The chi subunit of DNA polymerase III, here from Gammaproteobacteria, posed a problem of mixed chemistry. An antibody Fv had to accommodate a helix rich in lysine and arginine, cover hydrophobic side chains beside it, and satisfy the backbone groups of a nearby strand. All structures and binding effects described here were computed and would need experiments to confirm them.

Target: MPNPTVDFYLLSTLSQEDLHRFTCRLIDKAYLLQKKIFIQVSSHEEGQRIDELLWTFRDISFIPHNYLGINSVIDPLLSVNIAINKPSVLGAEILLNLSDKVPTYFPEFSRIIEVVSAEKENKNQSRQKYKFYKAQNCLLTTHNISTS

Starting Fv: VH: QVQLQQSDAELVKPGASVKISCKASGYIFTDYIAHWAKQKPEQGLEWIGYIYVGSGETKYNEKFKGKATLTADKSSSTAYMQLNSLTSEDSAVYFCKRSPSDHWGQGTTLTVSS VL: DIQMTQSPASLSVSVGETVTITCRASENVEWNLAWYQQKQGKSPQLLVYAADVLADGVPSRFSGSGSGTQYSLKINSLQSEDFGSYYCQHENAGLITFGGGTRLEIK

In silico complex, binder last:
């Protein structure tokens, strides 16, 4: 099995809200391409915020998803799944990682997405993740996203 | 061990086309990207483009669109770069490189002479 | 569209000296900058990635530094095998840009 490809999206914003909205745009792209995506969140609050945004992301519709932290019913047909910890039985093609560390199950994915704000600690943590992926011989691609 | 073996030097006439090969061994060819770069004598490196061998996806430096075409043959584990409508400006050493990791071919010298 | 400007274009130095080569980017490249060494007649080899991390097998006399638009490669106590050309390199969205290069020659 090949190592995952890793895409780093470097945002020019300091705002966590802007980071989450950008994250939702990436989730929407994966959804429209019919790709299974797992969103790794760092906390319940972050999971709830992504959940809320996905319910209201489009003007007259939403992005179908499971939030595994609060739902007792999981629709196995849904391609978008959000959790603090991935259940071992859940498969996906894409990991979107919002946590400050790389999950140990990262090798299960073919593609990993890292989203980085301009906030100094977030950039420092993401630089450490970049070095980790490089040491794992993953293919790394960086995208500078201008907000101005 | 990872190895990229490029085809021998070429001497060609202006207006012709040439196809430079890069044969891979020691790894799963379809799992990697093959990059190509140009280096004119006494000059710097210039990136041409890449091909993601598994999918066939390509990306090119805008300067080389229409000049270079990147392909790969999965069965022979060989990446190819075709250069069209050759002029003296195409005389250079051409390198292939695998990504990820720092593995380069030995270079192929192309001389375009009337 | 990112331009990478290296300076100096060439440099004549003696063994044992300390050398600094600079790379200026037209835009913020964050940590996504690498340095390559190319000896005469050979393929390039990676020296530094992520601005300041030495590639495997690279001697500790090499070091990278910088942030934003300004980056440097420093060679302490230059050795005879260090002569050759040096290139900075940036990647964005799969597009690769090399600096113009710095030729390091024996004085």
């Amino acid at each position: 099995m090949p190592n995952p490809t890793v895409d780093f999206y470097l945002l020019s914003t300091l705002s966590q809200e802007d980071l989450h909205r950008f994250t939702c745009r990436l989730i929407d792209k994966a959804y429209l391409l019919q790709k299974k995506i797992f969103i790794q969140v760092s906390s319940h609050e972050e999971g709830q915020r992504i959940d809320e945004l996905l319910w209201t992301f489009r003007d007259i519709s939403f992005i179908p998803h499971n939030y595994l932290g609060i739902n007792s019913v999981i629709d196995p047909l849904l391609s978008v799944n959000i959790a603090i910890n991935k259940p071992s039985v859940l498969g996906a093609e894409i990991l979107l990682n919002l946590s400050d560390k790389v999950p140990t199950y990262f090798p299960e994915f073919s593609r990993i997405i890292e989203v980085v704000s301009a906030e100094k600690e977030n950039k420092n943590q993401s630089r450490q993740k970049y070095k980790f992926y490089k040491a794992q011989n993953c293919l790394l691609t960086t995208h500078n996203i201008s907000t101005s | 061990q990872v190895q990229l073996q490029q085809s021998d030097a070429e001497l060609v006439k202006p207006g012709a086309s040439v196809k430079i090969s890069c044969k891979a061994s020691g790894y799963i060819f379809t799992d990697y990207i093959a990059h190509w770069a140009k280096q004119k004598p006494e000059q710097g490196l210039e990136w041409i483009g890449y091909i993601y061998v598994g999918s066939g996806e390509t990306k090119y430096n805008e300067k080389f669109k229409g000049k270079a075409t990147l392909t790969a043959d999965k069965s022979s584990s060989t990446a190819y770069m075709q250069l069209n409508s050759l002029t003296s400006e195409d005389s250079a050493v051409y390198f292939c490189k695998r990504s990820p990791s720092d593995h380069w071919g030995q270079g192929t010298t192309l001389t375009v002479s009337s | 569209d990112i331009q990478m400007t290296q300076s100096p274009a060439s440099l004549s130095v003696s063994v044992g000296e300390t050398v600094t080569i600079t790379c200026r980017a037209s835009e913020n490249v964050e940590w996504n900058l690498a340095w390559y060494q190319q000896k005469q007649g050979k393929s390039p080899q990676l020296l530094v990635y992520a601005a300041d991390v030495l590639a495997d097998g690279v001697p500790s006399r090499f070091s990278g530094s910088g942030s934003g638009t300004q980056y440097s490669l420093k060679i302490n106590s230059l050795q005879s095998e260090d002569f050759g050309s040096y290139y900075c390199q940036h990647e964005n969205a799969g597009l690769i840009t090399f600096g113009g290069g710095t030729r390091l020659e024996i004085k």

Residues are numbered sequentially along each chain, and those without a heavy-chain or light-chain label belong to the target. At the outset, light-chain W31 lay against F8, L10, S126, R127 and Y130. Light-chain CDR-L2 faced the basic helix, CDR-L3 followed the strand from T141 to N144, and heavy-chain I33 and P100 covered L139. Each mutant was compared with the reference, the best design up to that point.

Heavy-chain G54→Y, in CDR-H2, left predicted binding about the same. The tyrosine reached P2 where glycine had made no lasting contact, but touching the target's tip brought no clear benefit.

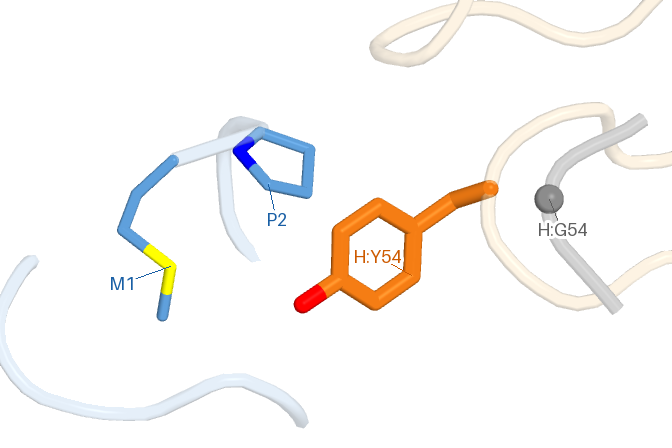
Heavy-chain G54→Y near M1 and P2, with the old side chain gray, the new one orange and target residues blue. Only one of the repeated predictions is pictured each time, with dashes for its possible hydrogen bonds; the description keeps to bonds found in a majority of the models.

Heavy-chain S101→H + light-chain E91→K + A93→L was predicted to weaken binding greatly. No reliable pose emerged. Light-chain E91 and A93 had both hydrogen-bonded to the T142 backbone, while heavy-chain S101 had only grazed N137. Disturbed strand recognition was a plausible cause.

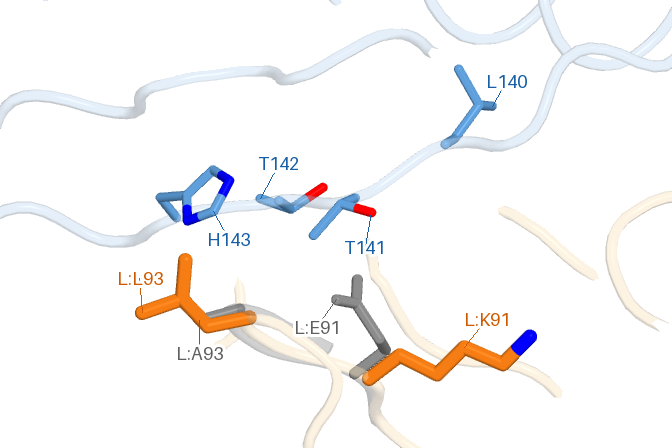
Light-chain E91→K + A93→L, overlaid on the reference pose beside T141 and T142.

Light-chain E30→G + Y49→Q + V53→T was far inferior by the score. Glycine gave up the salt bridge to K123 and most of the packing on L10. The glutamine and threonine still met K134 and K131, but offered less nonpolar surface to the lysine stems. Any of these losses could have contributed.

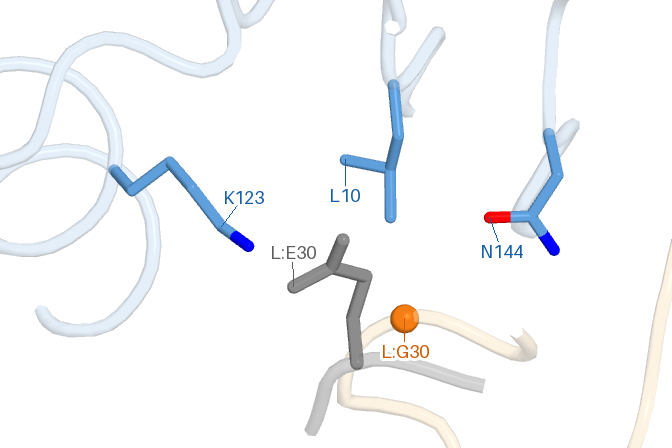
Light-chain E30→G with L10, K123 and N144.

Light-chain N32→D, in CDR-L1, was expected neither to help nor to hurt. It exchanged a hydrogen bond to T142 for one to Y130 and a salt bridge to K134. Packing on L10, L139 and T141 receded elsewhere, perhaps cancelling the gain.

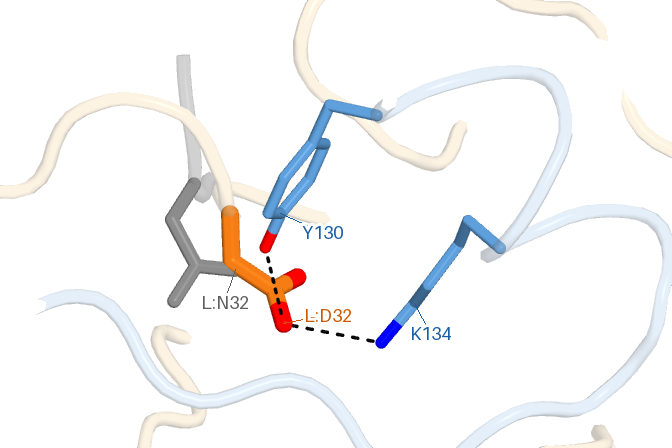
Light-chain N32→D near Y130 and K134, with the old binder overlaid on the new pose.

Heavy-chain Y27→S + G54→Y + light-chain D52→E was predicted to strengthen binding and became the reference. Neither heavy-chain position touched the target steadily. In CDR-L2, the longer glutamate lay against R127 in place of aspartate's salt bridges to R127 and K131. Heavy-chain Y32 also gained contact with L139, and light-chain Y49 with Y130. Better packing may have mattered, but no single change could be credited.

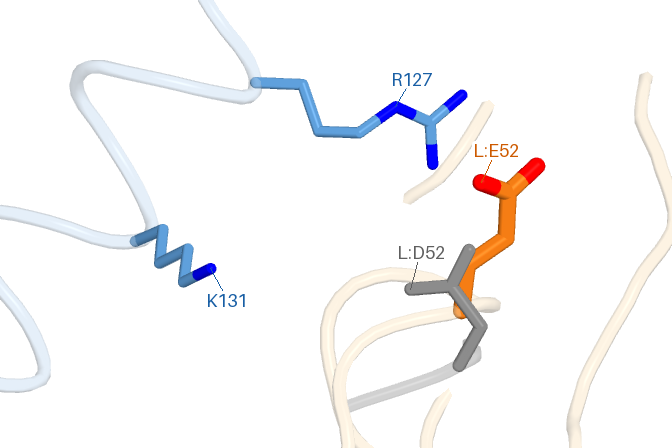
Light-chain D52→E with R127 and K131.

Heavy-chain Y32→H + light-chain Y49→K + A50→L was expected to hurt badly, and the complex could not be placed with confidence. The heavy-chain tyrosine had covered P2 and L139, and the light-chain one Y130 and K134. Putting lysine beside an already basic helix may have added repulsion to the loss of aromatic packing.

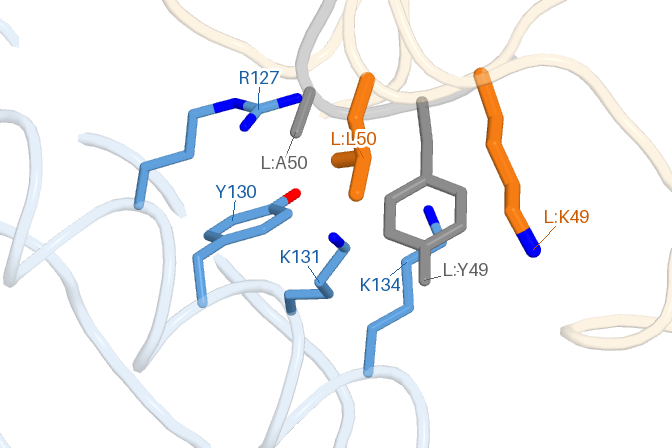
Light-chain A50→L + Y49→K with R127, Y130, K131 and K134.

Heavy-chain F29→Q + S99→E + S101→H scored about level with the reference. The first two positions still only brushed P2 and L139. In CDR-H3, histidine packed against and hydrogen-bonded to N137, which serine had engaged through a backbone bond. Histidine was thus tolerated here, casting suspicion on the light-chain changes that had accompanied it earlier.

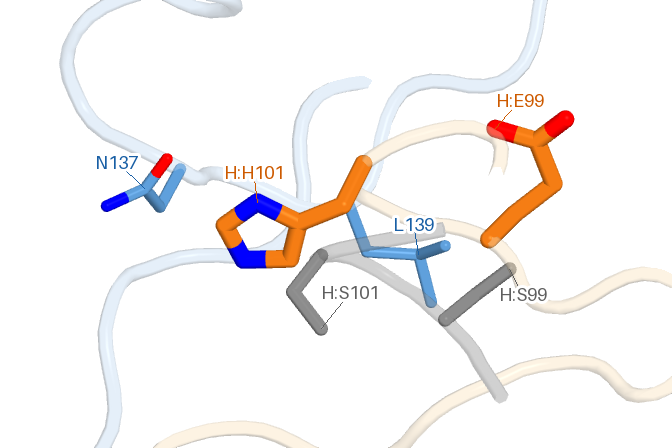
Heavy-chain S101→H + S99→E near N137 and L139.

Light-chain A50→L on its own was predicted to weaken binding. Leucine still touched Y130, but the backbone hydrogen bond to R127 disappeared. The extra bulk probably kept CDR-L2 from sitting close to the helix.

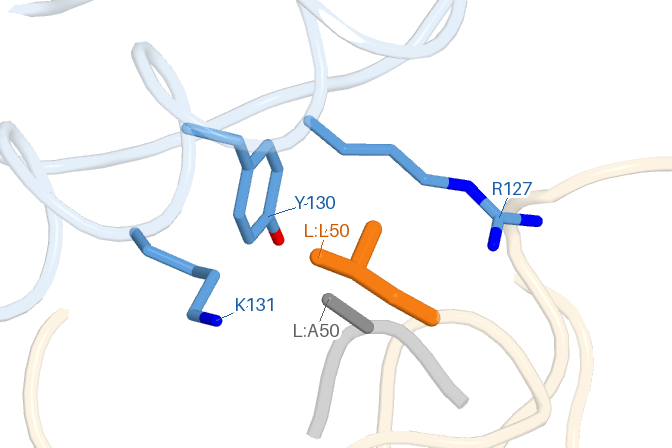
Light-chain A50→L with R127, Y130 and K131.

Heavy-chain Y52→T + S101→A + light-chain N92→P proved far inferior by the score and yielded no dependable pose. The heavy-chain residues had skimmed L139 and bonded to N137, and light-chain N92 had hydrogen-bonded to the N144 backbone. Proline cannot donate such a bond and may also have distorted CDR-L3.

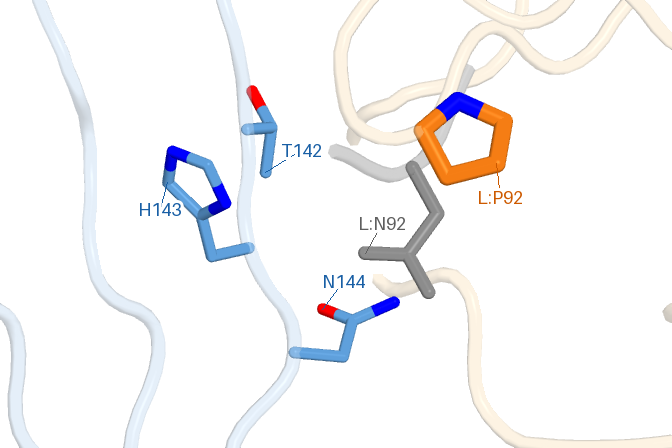
Light-chain N92→P beside T142, H143 and N144.

Heavy-chain Y32→A + P100→L + light-chain E30→Y was expected to hurt. The new tyrosine spread over L10, V116, A118 and K123 and bonded to the S117 backbone, but sacrificed the K123 salt bridge. Meanwhile, alanine let go of P2 and L139, and leucine lost N137. A broader footprint at one spot apparently did not repay these losses.

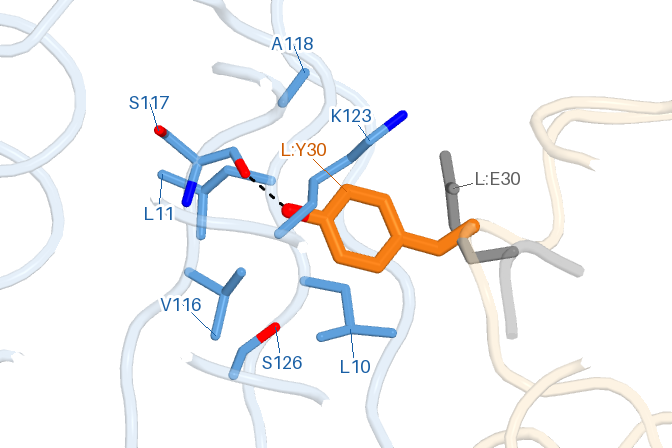
Light-chain E30→Y with L10, V116, S117, A118 and K123.

Light-chain E91→L was predicted to weaken binding severely, leaving no credible pose. Glutamate had rested on T141 and hydrogen-bonded to the T142 backbone. Neither leucine nor the lysine tried earlier can accept a hydrogen bond through its side chain, which suggested that an acceptor was needed here.

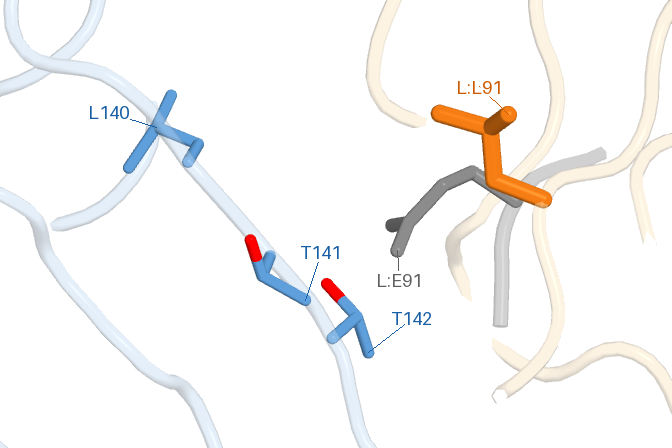
Light-chain E91→L, overlaid on the reference pose beside L140, T141 and T142.

Heavy-chain Y32→S + light-chain Y49→W + G94→T was expected to hurt considerably. Serine bonded to N137 instead of covering P2 and L139, tryptophan met K131 and K134 but left Y130, and threonine lost glycine's faint contact with T141. The whole pose shifted, pulling heavy-chain P100 off C138 and L139, possibly to make room for the larger side chains.

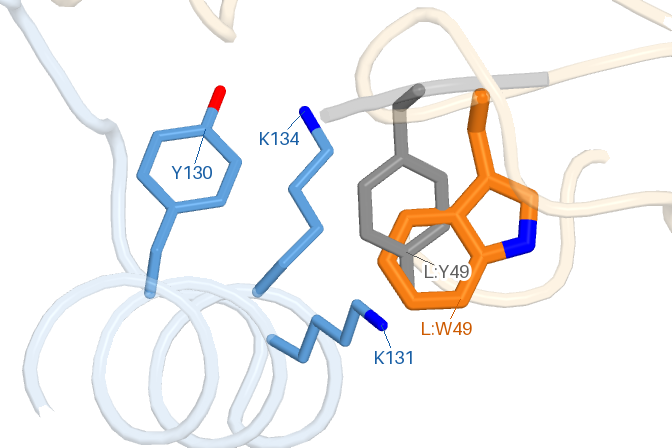
Light-chain Y49→W with Y130, K131 and K134.

Light-chain V53→I, in CDR-L2, was superior by the score and was carried forward. Valine had packed on K131, whereas isoleucine, one carbon larger, spanned both R127 and K131. Arginine and lysine have long nonpolar stems beneath their charges, and covering both likely explained the gain.

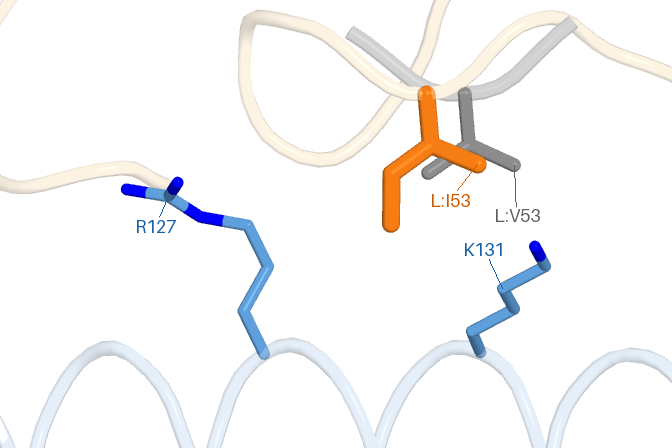
Light-chain V53→I with R127 and K131.

Heavy-chain D102→G + light-chain E52→D + N92→E was predicted to weaken binding sharply, with no trustworthy pose. In the reference, heavy-chain D102 formed a salt bridge with K134, light-chain E52 formed one with R127, and light-chain N92 bonded to the N144 backbone. The changes removed one acid, shortened another and replaced a hydrogen-bond donor, so the blame could not be apportioned.

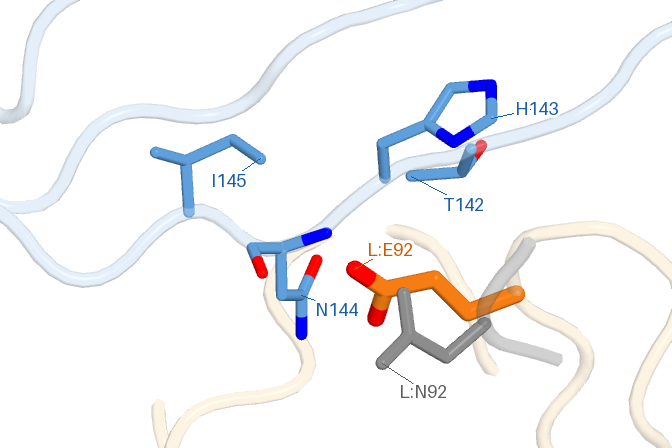
Light-chain N92→E, overlaid on the reference pose beside T142, H143 and N144.

Heavy-chain D31→T + Y52→Q + V53→L was expected to help and became the reference. None of the new side chains held a steady contact, and the old tyrosine's packing on L139 was lost. Heavy-chain F29 and T30 did gain contacts with M1 and N137, hinting that CDR-H1 had resettled, but the contacts did not fully explain the result.

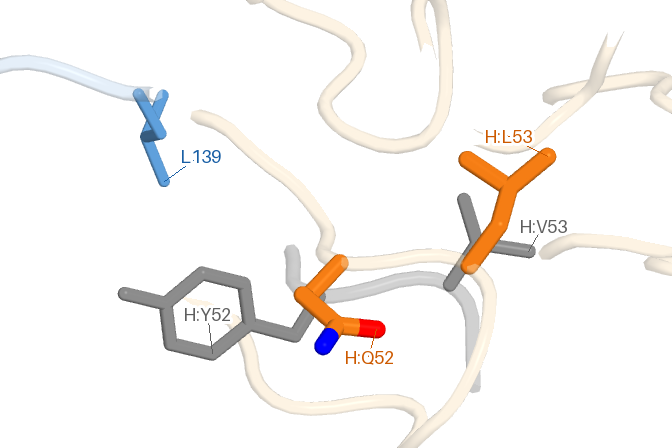
Heavy-chain Y52→Q + V53→L near L139.

That mutant was the best overall, with a confidently modelled interface and predicted binding far stronger than at the start. It carried heavy-chain Y27→S + D31→T + Y52→Q + V53→L + G54→Y and light-chain D52→E + V53→I.

Final Fv: VH: QVQLQQSDAELVKPGASVKISCKASGSIFTTYIAHWAKQKPEQGLEWIGYIQLYSGETKYNEKFKGKATLTADKSSSTAYMQLNSLTSEDSAVYFCKRSPSDHWGQGTTLTVSS VL: DIQMTQSPASLSVSVGETVTITCRASENVEWNLAWYQQKQGKSPQLLVYAAEILADGVPSRFSGSGSGTQYSLKINSLQSEDFGSYYCQHENAGLITFGGGTRLEIK

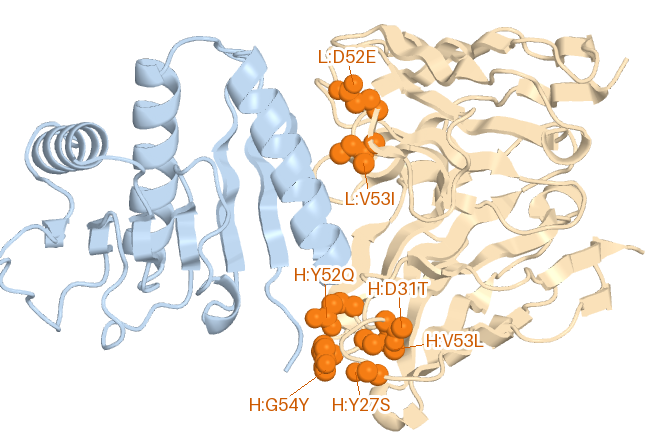
The final complex, with the target pale blue, the binder pale orange and the changed side chains as orange spheres.

For this target, the predictions favored pairing the helix's charges while covering the nonpolar stems beneath them. The best design set light-chain E30 against K123, light-chain E52 against R127 and heavy-chain D102 against K134, with light-chain I53 and Y49 supplying the cover. Light-chain W31 remained the aromatic centre, though it was never varied, and light-chain position 50 preferred alanine to leucine.

Along the strand, the predictions favored backbone hydrogen bonds, especially from an acceptor at light-chain 91, supported by light-chain N92 and A93. Around L139, they favored keeping heavy-chain Y32, I33 and P100. The things to avoid were a hydrophobic residue at light-chain 91, bulk at light-chain 50 and, on the weaker evidence of combined changes, losing the tyrosines at heavy-chain 32 and light-chain 49 or trading established polar bonds for extra surface contact.